# Tuning a nanobody against a ribonuclease P protein

The starting design was a 126-residue nanobody modelled against the protein component of ribonuclease P from Eubacteriales. Structures and binding effects alike were computed, and none was measured.

Target: MKFRAIRENHLYQKAYAKGKRAVMPSVAVYLLPDYAAKRLAKAHPAKQTVNRIGLTVSKKLGGAVVRSRTRRILREGLRTLMKERPMKTGFLIVIAARAAALPKKSTEIRRELEVAFEKLGMFK

Starting nanobody: QVQLQESGGGLVAAGGSLRLSCAASGNTFRIDDMGWYRQAPGKERELVASISSSGKTDYADSVKGRFTISRDNAKNTVYLAMASLKPEDTAVYYCAAFVLFGPRGGYNYDIEIEYWGQGTQVTVSS

Co-folded model of the target and the binder:
Amino acid sequence: MKFRAIRENHLYQKAYAKGKRAVMPSVAVYLLPDYAAKRLAKAHPAKQTVNRIGLTVSKKLGGAVVRSRTRRILREGLRTLMKERPMKTGFLIVIAARAAALPKKSTEIRRELEVAFEKLGMFK
Amino acid sequence: QVQLQESGGGLVAAGGSLRLSCAASGNTFRIDDMGWYRQAPGKERELVASISSSGKTDYADSVKGRFTISRDNAKNTVYLAMASLKPEDTAVYYCAAFVLFGPRGGYNYDIEIEYWGQGTQVTVSS
Repeated sequence: MKFRAIRENHLYQKAYAKGKRAVMPSVAVYLLPDYAAKRLAKAHPAKQTVNRIGLTVSKKLGGAVVRSRTRRILREGLRTLMKERPMKTGFLIVIAARAAALPKKSTEIRRELEVAFEKLGMFK
Repeated sequence: QVQLQESGGGLVAAGGSLRLSCAASGNTFRIDDMGWYRQAPGKERELVASISSSGKTDYADSVKGRFTISRDNAKNTVYLAMASLKPEDTAVYYCAAFVLFGPRGGYNYDIEIEYWGQGTQVTVSS
């Protein structure tokens, strides 16, 4: 499954403010329909829609080494989950690490993401 | 939007030195951390060194004492001085810049937007 990074601050802020939320022990997941992607899909039905993903790790959680590892385990947990379970497309998805994520492995993060996405109705 | 351009990679003998540079352009006023990452074939991309806008540094254990990160804020440029190079340092080296926005209203999470260069090859021959 193909996806792109969220590259604009206002999209993160919209997801936080207006998105559906699932809070797990190690991650919080925010989900918002991607209006631009849905417009493109209607105009060009043959083009593949994708999700846009934002991964955030607060500076309060640690220095650059800690945050880099934490982003990696979030990314890997998401990647492996999406490989195994098809997901709906056309959404902005923000995944924020919580302090409990720091000692975790990507397999533990994947399990939490699976529960979160089930609650959010994101599996096909 | 931030664009990053790496330079300074190449082939060097073991025990040698290289200096990488990375210039940031575009909307650079909100860049906080800049850093260097590397990815060897078959391995995951890993942090090498990071430096904040105030000059605070952080290094991977594998490069401490051999590599030095520095930054010229006026030029929005970050440098990596690599000394005592080993074949294990062979990788594509990527520059990264991070734009940080603080929490807003009742939200407890910082927003961090990451930008990446296209990478520069460093090859250390024995």

Numbering runs sequentially along each chain, with no antibody scheme. The binder's long CDR3 lay along the target helix carrying Asn9, Tyr12 and Tyr16, while CDR2 and the framework met target Ala64 and Val65. Acidic binder residues paired with target Lys59, Arg67, Arg71, Arg72 and Arg75.

## 1. Positions 108 and 114

The first mutant had arginine in place of Asn108, which had no steady contact, and glutamine in place of Glu114, which salt-bridged target Arg75. The pair shifted predicted binding favorably and became the current lead. Arg108 stayed clear of the target and Gln114 only grazed it, while binder Tyr107 gained contacts with target Asn9 and Gln13. The salt bridge was apparently dispensable.

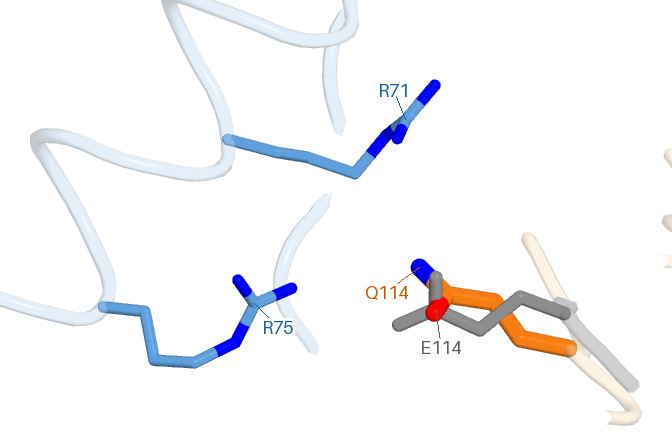
Glutamine in place of Glu114 near target Arg71 and Arg75, with the old side chain gray, the new one orange and target residues blue. Here and below, any dashes link polar atoms that lie close in one sampled model; a bond that most other predictions lack is treated as absent in the text.

## 2. Positions 108 and 114

Next came aspartate in place of the noncontacting Arg108 and glutamate in place of Gln114, which skimmed target Arg7, Arg71 and Arg75. This sequence was predicted to bind far more loosely. It had no reliable pose, so contacts could not explain why adding acid failed against such a basic surface.

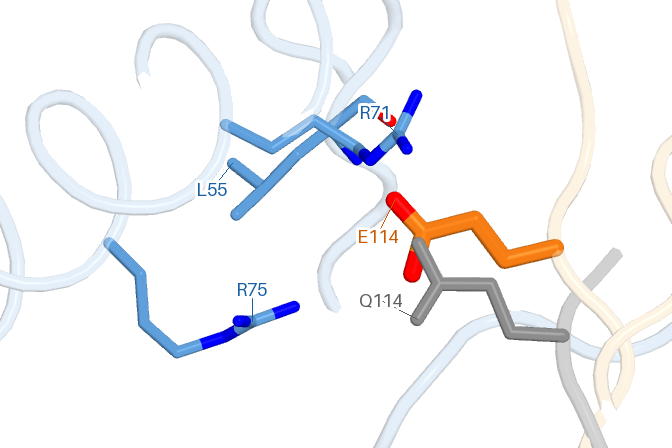
Glutamate in place of Gln114, with target Leu55, Arg71 and Arg75.

## 3. Position 101

This mutant put tyrosine in place of Phe101, which just brushed target Asn9. The computed effect was favorable, making it the current lead. Tyr101 packed against Asn9, although binder Tyr107 lost its hold there. A ring with a polar tip probably suited the target's amide better.

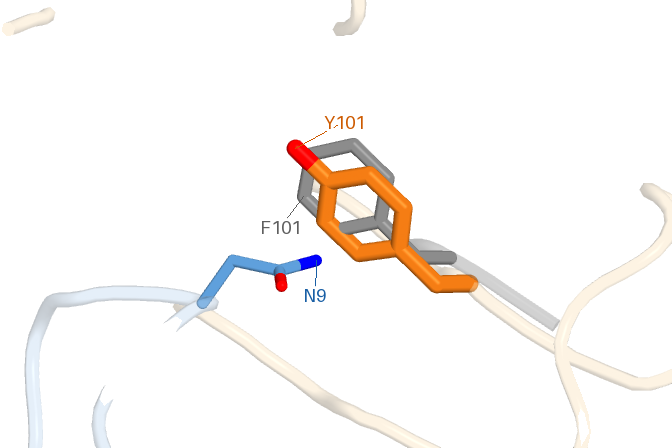
Tyrosine in place of Phe101, with target Asn9.

## 4. Positions 50 and 112

Lysine went in place of Ser50, at the edge of target Ala64, and glycine in place of Glu112, which salt-bridged target Arg71. With both included, the binder was expected to fall far short of the current lead. No dependable pose emerged. Losing the salt bridge or bringing a positive charge toward a basic target could each have hurt.

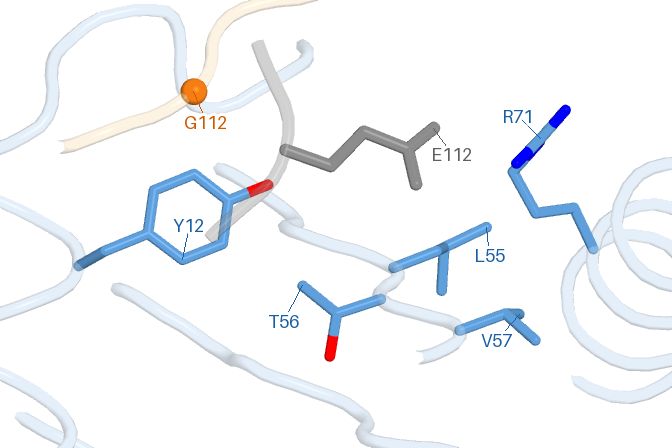
Glycine in place of Glu112, overlaid on the earlier pose with target Tyr12, Thr56 and Arg71.

## 5. Positions 33, 50 and 59

Here serine stood in place of Asp33, tyrosine in place of Ser50 and phenylalanine in place of Tyr59. Asp33 had bridged target Lys59 and Arg67, while the others grazed target Ala64 and Val65, respectively. Modelled binding shifted sharply for the worse. The pose was uncertain, leaving lost charge pairing and crowding at position 50 as guesses.

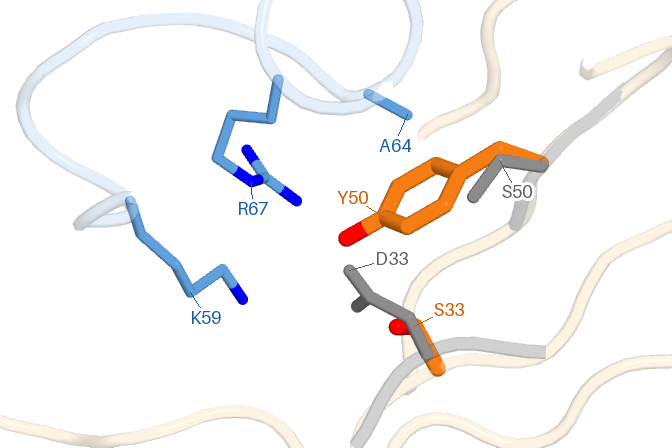
Serine in place of Asp33 and tyrosine in place of Ser50, overlaid on the earlier pose with target Lys59, Ala64 and Arg67.

## 6. Positions 50 and 58

The swaps were asparagine in place of Ser50, still skimming target Ala64, and glutamate in place of Asp58, which hydrogen-bonded to the backbone of target Ala64 and Val65. The sequence bound more tightly in the model and became the current lead. Asn50 packed on Ala64, while Glu58 covered target Gly63 and Ala64 and kept the Ala64 hydrogen bond. Slightly longer polar side chains seemed to fit this patch.

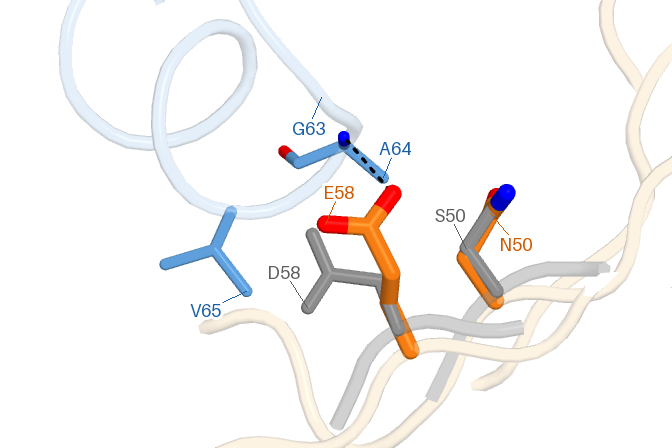
Asparagine in place of Ser50 and glutamate in place of Asp58, with target Gly63, Ala64 and Val65.

## 7. Positions 101 and 107

This mutant carried proline in place of Tyr101, which packed on target Asn9, and phenylalanine in place of Tyr107, which brushed target Asn9 and Gln13. The predicted effect was strongly unfavorable. Pro101 made little contact, and Phe107 settled on target Tyr16, which binder Tyr109 and Asp110 released. The loop had apparently rearranged at a cost.

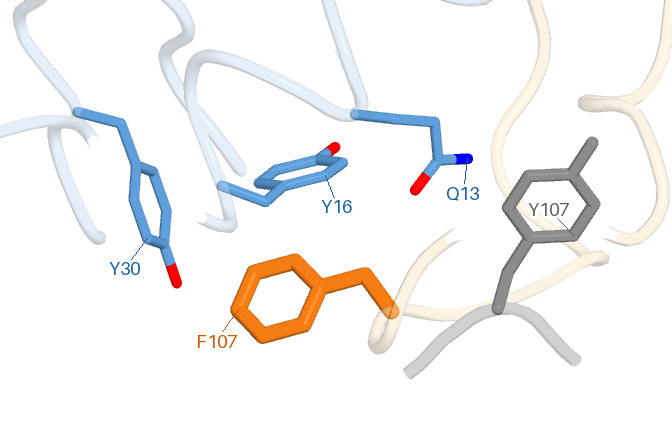
Phenylalanine in place of Tyr107, with the old binder overlaid on the new pose beside target Gln13, Tyr16 and Tyr30.

## 8. Positions 107, 110 and 113

Lysine went in place of the lightly touching Tyr107, tryptophan in place of Asp110 and valine in place of Ile113. Asp110 had hydrogen-bonded to target Ser58, and Ile113 had covered target Arg7, Glu8 and Tyr12. The binder was predicted to trail the current lead badly. Lys107 only grazed target Gln13, Trp110 lost Ser58 and Val113 lost Glu8, any of which might have mattered.

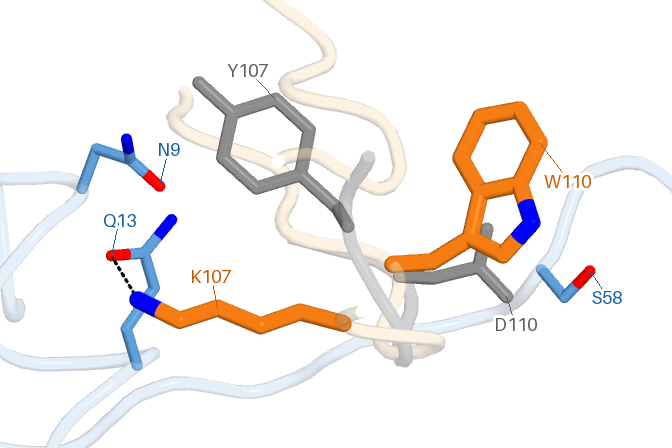
Lysine in place of Tyr107 and tryptophan in place of Asp110, with target Asn9, Gln13 and Ser58.

## 9. Positions 109 and 112

Next were alanine in place of Tyr109, which rested on target Tyr16, and threonine in place of Glu112, the partner of target Arg71. Together they shifted computed binding far in the unfavorable direction. Ala109 scarcely reached Tyr16, and Thr112 had only a backbone hydrogen bond to target Thr56. Losing both ring packing and a salt bridge was the likely cause.

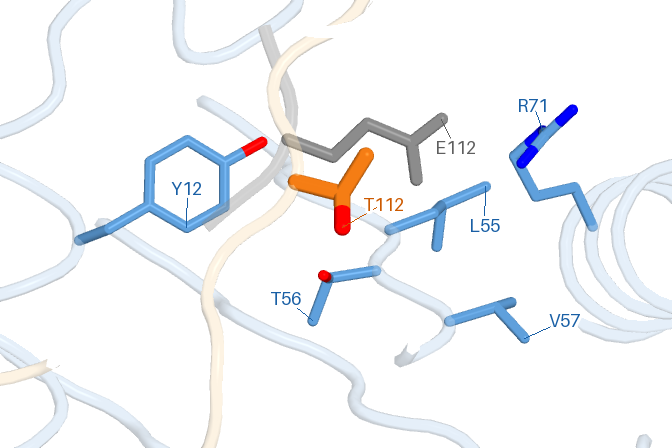
Threonine in place of Glu112, with target Tyr12, Thr56, Val57 and Arg71.

## 10. Positions 100 and 104

This mutant had tyrosine in place of Leu100, which packed on target Lys59, and serine in place of Arg104, by now without steady contact. Predicted tightness was about unchanged, so the current lead stayed. Tyr100 kept Lys59 and hydrogen-bonded to target Arg67, while Ser104 remained unengaged. The extra bond brought no evident net gain.

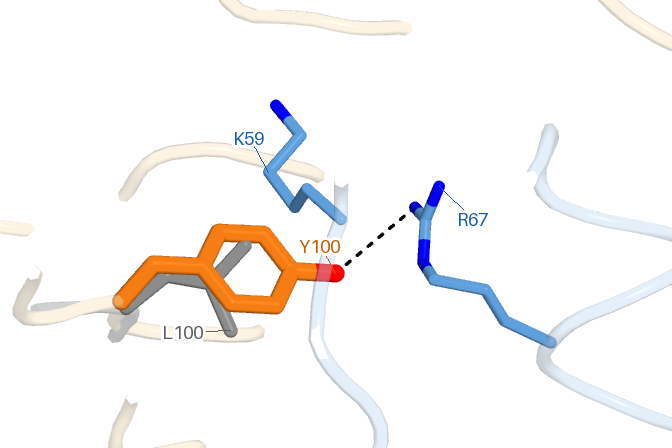
Tyrosine in place of Leu100, with target Lys59 and Arg67.

## 11. Positions 98, 109 and 111

Tyrosine went in place of Phe98, which packed on target Arg71, threonine in place of Tyr109, on target Tyr16, and leucine in place of Ile111, on target Asn9 and Tyr12. The modelled effect was heavily unfavorable. Tyr98 added a hydrogen bond to Arg71 and Leu111 moved toward Tyr16, but Thr109 lost contact. Binder Asp110 and Glu112 also lost backbone hydrogen bonds, suggesting a poorly seated loop.

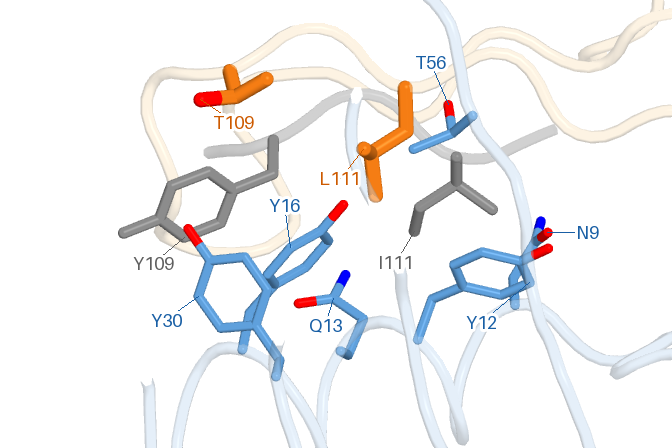
Threonine in place of Tyr109 and leucine in place of Ile111, with target Asn9, Tyr12 and Tyr16.

## 12. Positions 110 and 114

The swaps were glutamine in place of Asp110, which bonded to target Ser58 and Tyr16, and aspartate in place of the loosely engaged Gln114. With these, the binder was expected to underperform the current lead. Gln110 lost both hydrogen bonds, which Asp114's new backbone bond to target Arg7 apparently did not offset.

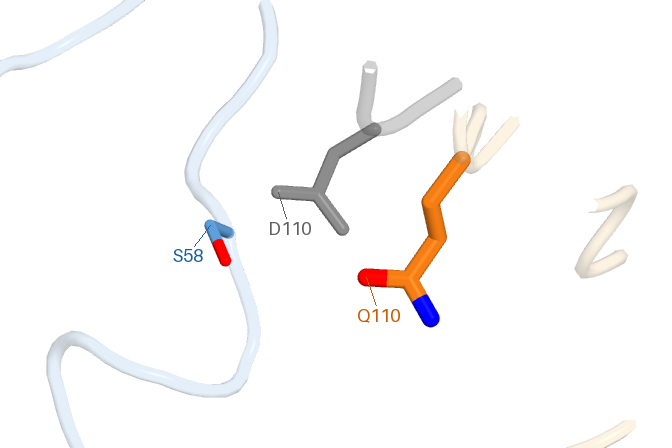
Glutamine in place of Asp110, with target Ser58.

## 13. Positions 58 and 109

Here glycine stood in place of Glu58, which held target Gly63 and Ala64, and tryptophan in place of Tyr109, on target Tyr16. Predicted binding shifted steeply downward. No trustworthy pose was found, so the missing glutamate and the larger ring both remained suspects.

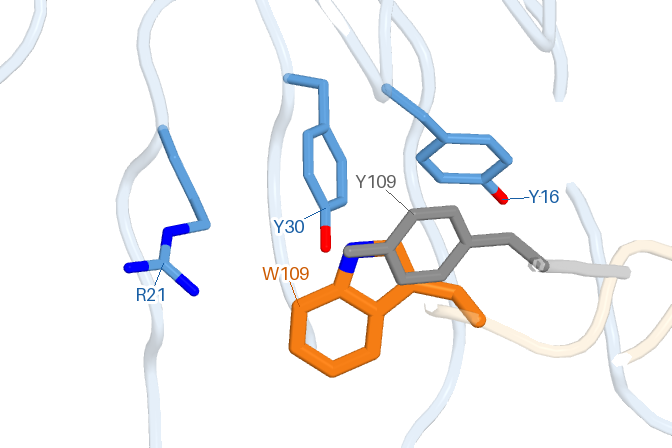
Tryptophan in place of Tyr109, with target Tyr16, Arg21 and Tyr30.

## 14. Positions 50, 58 and 114

This mutant restored serine in place of Asn50 and aspartate in place of Glu58, both packed on target Ala64, plus glutamate in place of the glancing Gln114. It bound far more loosely in the model. Glu114 bridged target Arg71 and Arg75, but Ser50 and Asp58 hardly reached their patch. New salt bridges seemingly could not replace that close fit.

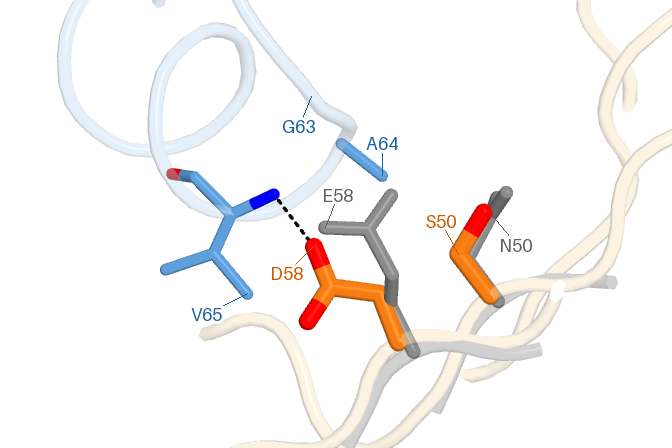
Serine in place of Asn50 and aspartate in place of Glu58, with target Gly63, Ala64 and Val65.

## 15. Positions 33 and 109

Tyrosine went in place of Asp33, which salt-bridged target Arg67, and isoleucine in place of Tyr109, on target Tyr16. The computed effect was severely unfavorable. The pose was unreliable, though losing either the charge pair or the ring contact was a plausible cause.

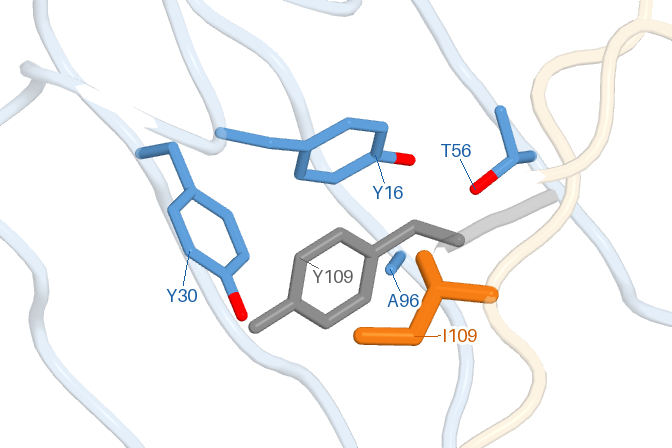
Isoleucine in place of Tyr109, overlaid on the earlier pose with target Tyr16, Tyr30, Thr56 and Ala96.

## 16. Positions 98, 100 and 111

This mutant combined methionine in place of Phe98, tyrosine in place of Leu100 and alanine in place of Ile111. The old residues had packed on target Arg71, Lys59, and Asn9 with Tyr12, respectively. It was predicted to outbind the current lead and replaced it. Met98 only brushed Arg71, Tyr100 again held Lys59 and bonded to target Arg67, and Ala111 kept Tyr12. Binder Tyr109 gained a backbone hydrogen bond to target Gln13. Smaller side chains may have let CDR3 settle, but no swap was isolated.

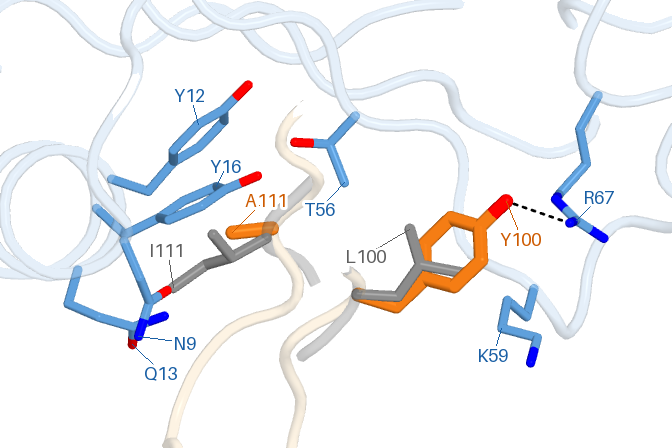
Tyrosine in place of Leu100 and alanine in place of Ile111, with target Asn9, Tyr12, Lys59 and Arg67.

## What the predictions favor

Mutant 16 was the best overall, with a confidently modelled interface and far better predicted binding than the start. It carried the swaps from mutants 1, 3, 6 and 16.

Final nanobody: QVQLQESGGGLVAAGGSLRLSCAASGNTFRIDDMGWYRQAPGKERELVANISSSGKTEYADSVKGRFTISRDNAKNTVYLAMASLKPEDTAVYYCAAMVYYGPRGGYRYDAEIQYWGQGTQVTVSS

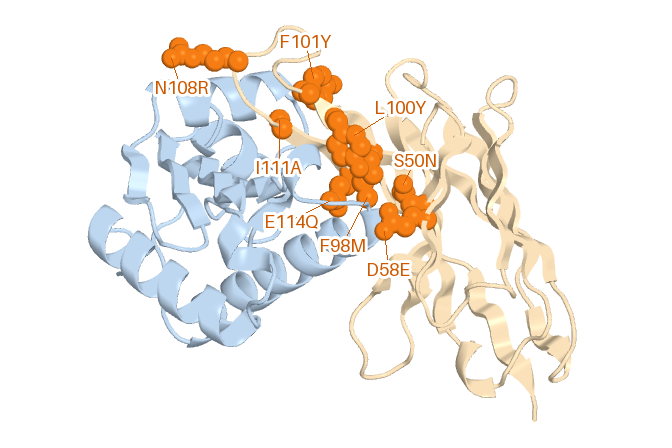
The final complex, with the target pale blue, the binder pale orange and side chains differing from the start as orange spheres.

The predictions favored binder tyrosines at 101, against target Asn9, and 109, against target Tyr16. Binder Ile113 covered target Arg7, Glu8 and Tyr12, alanine sufficed at 111, and tyrosine fitted at 100. Medium-length polar side chains, binder Asn50 and Glu58, suited the target's Gly63 and Ala64 patch.

Acids were favored at specific sites: binder Asp33 against target Arg67, Asp110 against Ser58 and Glu112 against Arg71. Framework Glu44 and Leu47, never varied, held target Arg72 and Val65, respectively.

The changes to avoid were replacing binder Asp33, Tyr109, Asp110 or Glu112, putting lysine or tyrosine at 50, and returning an acid to 114. Each was tested only alongside other swaps, but every mutant containing one was predicted to bind worse.